# Reshaping a nanobody against acetoacetyl-CoA reductase

The target was acetoacetyl-CoA reductase from Pseudomonadota, possibly just one domain of it, and the binder was a 112-residue nanobody. Every structure and effect described here was computed, and none was measured.

Target sequence: MSKNALVTGAKGGIGSSITKGLVDAGYRVIATYYPSGEAKAKEWFKENNYSEDQVRLFPLDVTDAAYCQEALATLLQEEGNIDVLVNNAGITRDTTFKRMTKDQWDEVITTNLNSLFNVTQPLFAAMCERGNARIINISSVNGLKGQFGQANYSAAKAGMIGFTKAWQQKVRVLA

Starting nanobody: EVQLVESGGGLVQAGGSLRLSCVASGIDLGGFMNAWYRQPPGNERDWVATIFVDSTTYADSVKGRFTVSRDNAKNTLYLQMNSLEPEDTATYYCWDLLNQIWGQGTLVTVSS

A model of the two together, with the target as the first chain:
Amino acid sequence: MSKNALVTGAKGGIGSSITKGLVDAGYRVIATYYPSGEAKAKEWFKENNYSEDQVRLFPLDVTDAAYCQEALATLLQEEGNIDVLVNNAGITRDTTFKRMTKDQWDEVITTNLNSLFNVTQPLFAAMCERGNARIINISSVNGLKGQFGQANYSAAKAGMIGFTKAWQQKVRVLA
Amino acid sequence: EVQLVESGGGLVQAGGSLRLSCVASGIDLGGFMNAWYRQPPGNERDWVATIFVDSTTYADSVKGRFTVSRDNAKNTLYLQMNSLEPEDTATYYCWDLLNQIWGQGTLVTVSS
């Protein structure tokens, strides 16, 4: 039985560790990268000595709902199933709240929170039909505590935790 | 302050059993992925078993003989090793993916 995992923002940081752990556990990992970052994604693939049977690089802009809908529908057709979804993509735009621009706020909310809808919704029905699928939303330890200069990041991560709790009954979800 | 501490290793005769424990402090283990690896003398570290949420997977060499489990109340990862063979001799390490941390290892020696 093929075991497929989709990891958003797989290159760098904890995303690299998640990808390696899943490959070691026998998953084929679809590792996403932001579309303009193909060259760096290919370097990352080579540096980690992955094979095409272990890791598939997949361009995905998690902030673009229409893009995600089309790309992920195609992915499901090609791969047949997604057994694990790891929503890991995220950014920071740290500044004090009084200095925070609307753009800095919107960028973090769009990338870190809205991406949950954009990526999860197109896959949800198929993952529910599998009956044993897992959705894992990566949240920092600071998501509920807040950090100075990270009001936008903390709000997005707290929203992720609330989103995760809203539908735990239908899919096993970890934050 | 965050650490994983393995215990339960030792010398055992072939065919015997051991149960390894990995106690976490400063973090909670029960959230995502934990694994056991082993490093035989003079060799590289090899994957042994993974517990991912409720699912377990095993290397072919240990399948049917080893069982990985996790007790969230005790914040402890276990490896039950049955029907031990001399080839199982290694230092065993536990690993937590989310915090990217390894234990210091516990030595298992299986005599013929």

Residues are numbered sequentially along each chain, without an antibody numbering scheme.

The starting model lay across a helical stretch of the target and the strands beside it. In the binder's CDR1, F32 rested against target I18, V86 and I136, and M33 against G21 and L22. In CDR2, T50 met target A25, F52 met L22 and V84, and V53 met R134, R172 and L174, while D54 formed salt bridges with both arginines.

The binder's CDR3 (W95, L97, L98 and Q100) covered target I14, S17, I18, G21 and I138. From the framework, Y37 hydrogen-bonded to target D24, and W47 leaned on D24 and A25.

Each variant was built on the best design so far, called the template, and compared with it.

## 1. F32A+T50Y

In terms of binding the target, F32A+T50Y presumably made the binder inferior to the template. The variant could not be placed reliably, so its contacts are unknown. Alanine removed the CDR1 ring that had met target I18, V86 and I136, while tyrosine added bulk where CDR2's T50 already touched target A25. Either a cavity or crowding could have been responsible, and neither mutation was kept.

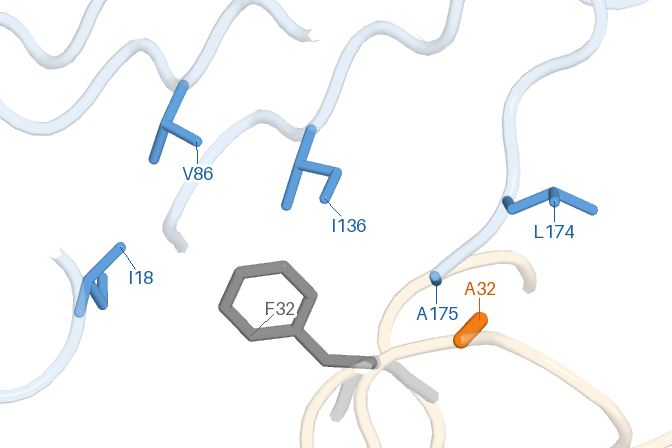
F32A near target I18, V86 and I136, with the old side chain gray, the new one orange and target residues blue. These views use one predicted model apiece and draw its polar contacts as dashes; the text goes by what most predictions agree on, which may be fewer bonds.

## 2. F32Y

Consider F32Y, which left predicted binding about where it was. The tyrosine kept target I136 but exchanged I18 and V86 for R172, V173 and L174, hydrogen-bonding to the backbone of R172 and V173. The new polar contacts may have offset the lost hydrophobic ones. The template kept its phenylalanine.

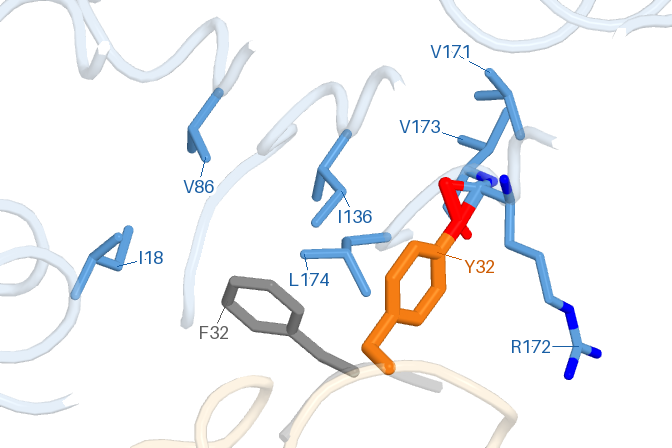
F32Y with target I18, V86, I136, R172, V173 and L174.

## 3. M33A

In silico, the M33A variant's affinity declined relative to the template. In CDR1, methionine had lain over target G21 and L22, and with alanine no dependable binding pose emerged. Glycine leaves an open patch on a helix, which a long nonpolar side chain can cover and alanine probably could not reach. M33 stayed.

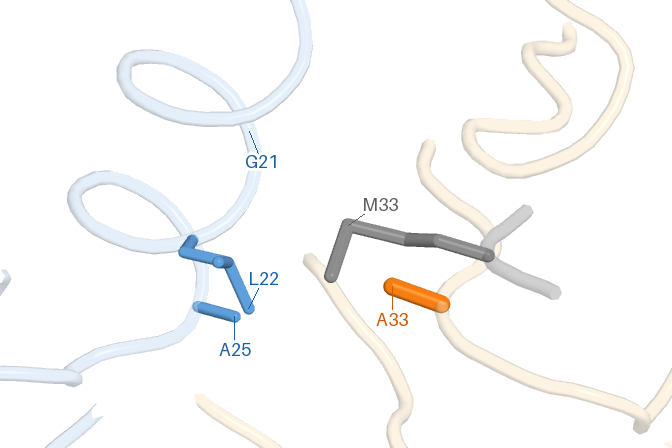
M33A beside target G21, L22 and A25.

## 4. V53G+L97E

The V53G+L97E variant, set against the template, was a weaker predicted binder. Its position on the target was uncertain. Glycine removed the CDR2 side chain that had met target R134, R172 and L174, and glutamate put a charge where CDR3's leucine had touched S17 and the hydrophobic I18. Both changes could plausibly hurt, and both were dropped.

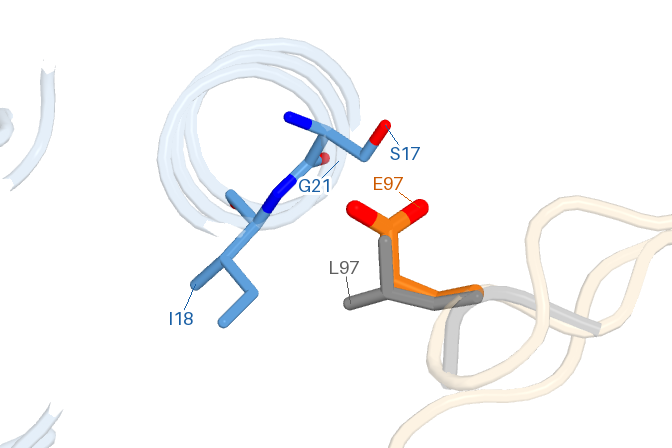
L97E overlaid on the template's pose, near target S17, I18 and G21.

## 5. F32Y+T57V

With F32Y+T57V, the binder's computed affinity fell, and the model gave no trustworthy placement. In CDR2, T57 had only grazed target K3 and A25. Since F32Y alone had been roughly neutral, suspicion falls on T57V or on the combination. Valine resembles threonine in shape but lacks its hydroxyl, which may matter at this partly polar edge. The template was unchanged.

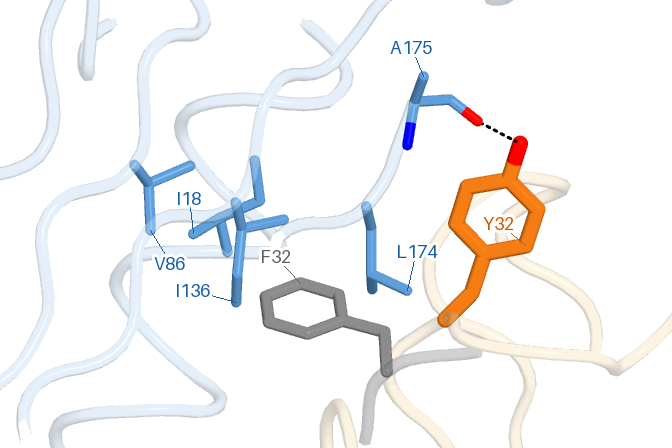
F32Y among target I18, V86, I136 and L174.

## 6. T57H

For binding the target, T57H was predicted to be far superior to the template. Where threonine had hardly reached the surface, histidine hydrogen-bonded to the backbone of target A25 and settled against A25 and Y27. Binder L97 also picked up target I14.

Histidine combines extra reach, a flat ring and polar nitrogens, which likely suited a spot offering both an aromatic neighbor and an available backbone group. This variant became the template.

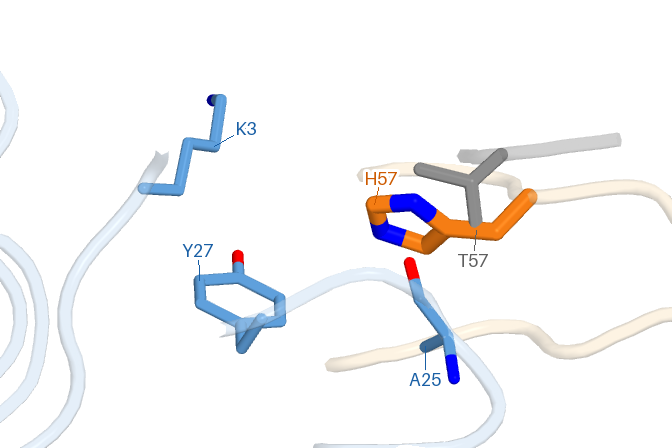
T57H with target K3, A25 and Y27.

## 7. H57A+Q100W

H57A+Q100W worsened predicted binding sharply and left the pose unresolved. Alanine gave up the histidine's ring and its hydrogen bond to target A25. In CDR3, a bulky tryptophan replaced the glutamine that had hydrogen-bonded to target S17. Losing the histidine is a natural suspect after the previous variant, but the tryptophan's share is unknown. Neither was adopted.

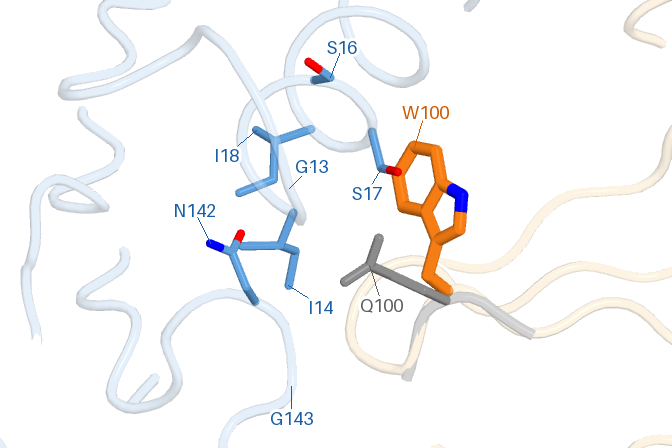
Q100W overlaid on the template's pose, near target G13, I14, S17 and I18.

## 8. G31N+L97A

In silico, the G31N+L97A variant's affinity improved over the template. In CDR1, asparagine only brushed target L174, as glycine had. In CDR3, alanine gave up leucine's contacts with target I14 and I18, but its backbone hydrogen-bonded to S17.

Nearby, binder M33 gained target I18, L98 gained I138, and Q100 gained G13 while losing its own hydrogen bond to S17. A smaller residue at 97 may have let the loops settle differently, although neither mutation was tested alone. Both were carried forward.

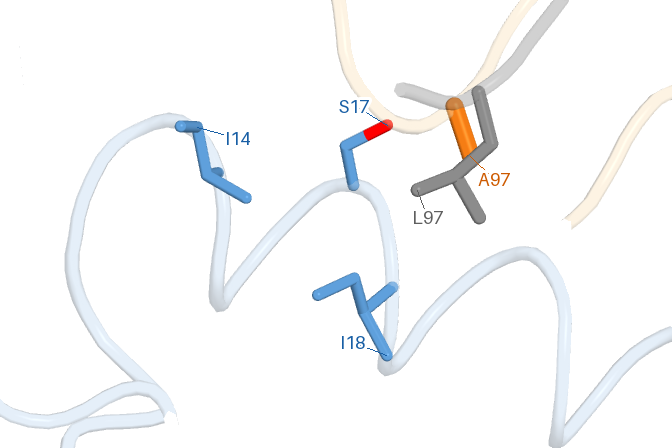
L97A beside target I14, S17 and I18.

## 9. V53G

Set against the template, V53G was a far weaker binder in the model. Valine had been nestled against target I136 and R172. Glycine made no lasting contact, and the nanobody adopted a different pose.

The valine probably helped to anchor CDR2, both by filling space and by restraining the backbone. Its loss could also account for the outcome of variant 4, though that had a different template. V53 was retained.

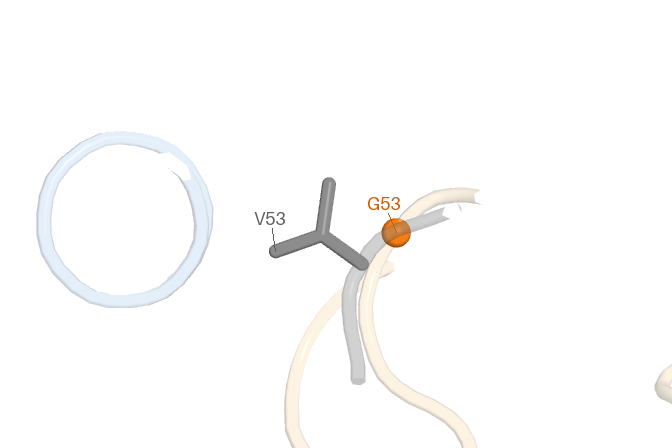
V53G in an overlay of the two binders, with no target residue near enough to draw.

## 10. F32P+D54N

Under F32P+D54N, predicted affinity fell steeply. Proline still touched target I18 and I136 but lost I138, and neighboring binder M33 lost I18. Asparagine only skimmed target R134, where aspartate had formed salt bridges with R134 and R172.

Asparagine is about the size of aspartate but has no charge to pair with arginine, and proline constrains a loop's backbone. The variant thus disturbed both a hydrophobic and a charged contact, leaving the blame unassigned. It was discarded.

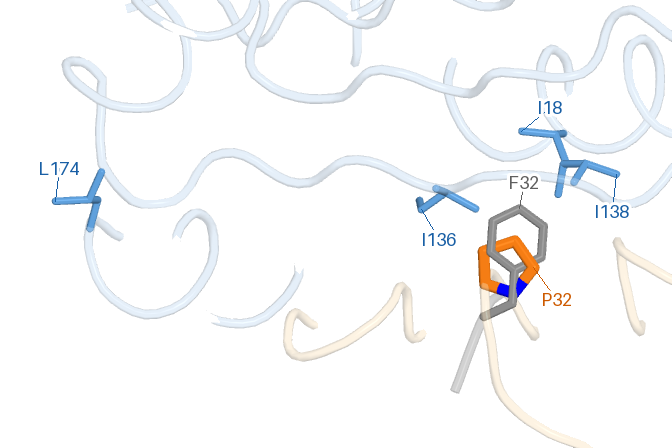
F32P with target I18, I136, I138 and L174.

## 11. F52R+S55I

In terms of binding, F52R+S55I presumably left the nanobody far inferior to the template. In CDR2, F52 had sat among target L22, Y27, V84 and I136, and S55 had lightly touched Y27. The variant bound in another pose, with arginine against target I14 and hydrogen-bonded to S17, and isoleucine just reaching S17.

A positive charge would be a poor match for that hydrophobic patch, especially with target R134 nearby, though S55I may have contributed. The template stood.

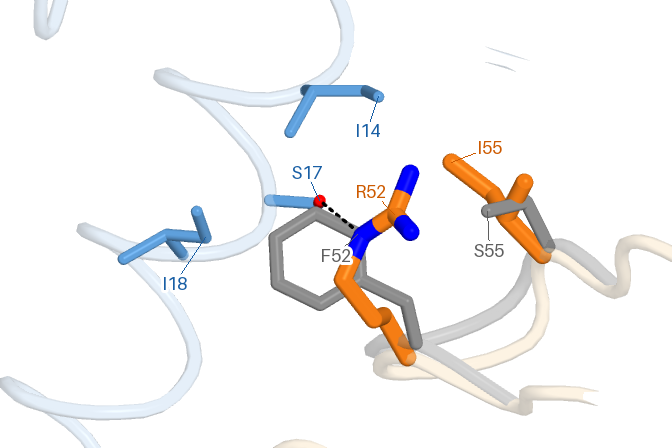
F52R+S55I in an overlay of the two binders, near target I14, S17 and I18.

## 12. F32I+V53P

Next came F32I+V53P, which made modelled binding much worse. The nanobody again shifted. Isoleucine kept target I18 but traded I136 and I138 for G21 and L22, while proline met S17 in place of I136 and R172.

Both new residues were nonpolar, which suggests that shape and backbone geometry mattered as well as hydrophobicity. Their effects could not be separated, and neither was kept.

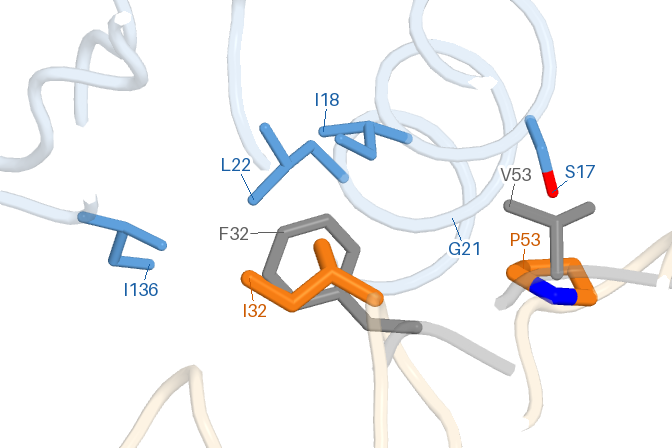
F32I+V53P in an overlay of the two binders, with target S17, I18, G21, L22 and I136.

## 13. F52L+S55L

In silico, the F52L+S55L variant's affinity rose above the template's. L52 held on to target Y27 and V84 while releasing L22 and I136. L55 lay against target R134, where serine had offered only a glancing contact with Y27. Binder H57 also gained a hydrogen bond to Y27.

Leucine kept position 52 hydrophobic with less bulk, and at 55 it could cover the nonpolar stem of an arginine. CDR2 may have fitted better as a whole, so the credit belongs to the pair. This became the template.

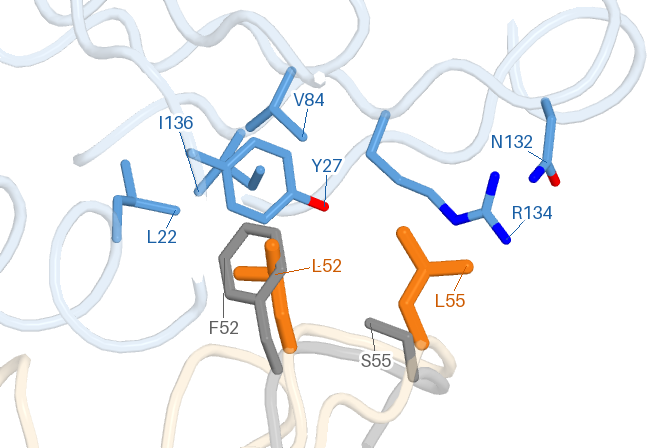
F52L+S55L with target L22, Y27, V84, R134 and I136.

## 14. A97P+L98M

The A97P+L98M variant was predicted to bind about as well as the template. In CDR3, proline still touched target S17 but lost alanine's backbone hydrogen bond. Methionine kept leucine's contacts with target I14 and I138 and added I18. Binder W95 gained target K20, while Q100 lost S17. The gains and losses seem to have balanced, and the template was retained.

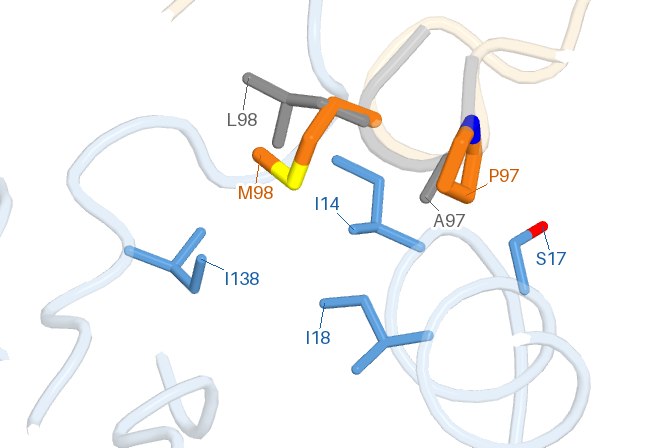
A97P+L98M beside target I14, S17, I18 and I138.

## 15. M33L

With M33L, expected affinity held roughly steady. Leucine covered target I18, G21 and L22, just as methionine had. Taken with M33A, this suggests that the position needed nonpolar bulk more than methionine in particular. The mutation was not carried forward.

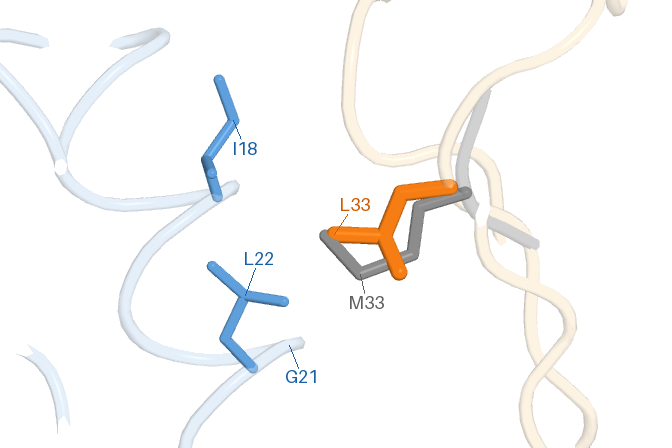
M33L with target I18, G21 and L22.

## What this target wants

The best design was variant 13, carrying G31N+F52L+S55L+T57H+L97A. It was predicted to bind far better than the starting nanobody, with a confidently modelled interface.

Final nanobody: EVQLVESGGGLVQAGGSLRLSCVASGIDLGNFMNAWYRQPPGNERDWVATILVDLTHYADSVKGRFTVSRDNAKNTLYLQMNSLEPEDTATYYCWDALNQIWGQGTLVTVSS

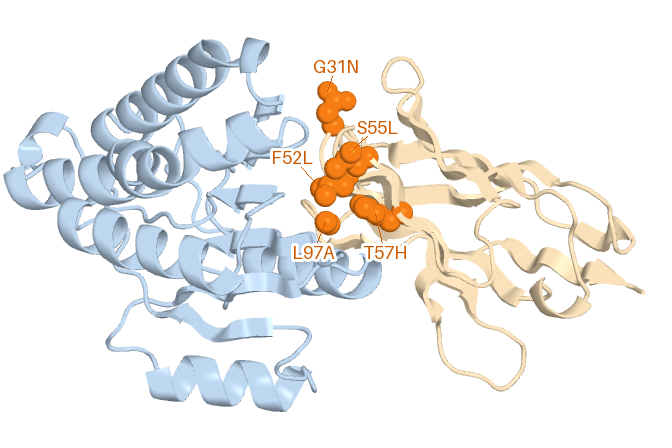
The final complex, with the target pale blue, the binder pale orange and side chains that differ from the start as orange spheres.

The predictions favor a hydrophobic center: an aromatic residue at binder position 32 near target I136, methionine or leucine at 33 over G21 and L22, and valine at 53 against the strands. Around it, they favor histidine at 57 to meet target A25 and Y27, the clearest single gain. Leucines at 52 and 55 helped as a pair, as did alanine at 97 with asparagine at 31.

The best model also kept binder D54 paired with target R134 and R172, and Y37 and W47 against D24, although none of these was tested alone.

The predictions argue most directly against stripping the side chains at 33 or 53. With less certainty, since the mutations came in pairs, they disfavor nonaromatic residues at 32, proline at 53, charges at 52 or 97, losing the charge at 54, small nonpolar residues at 57, and large aromatics at 50 or 100.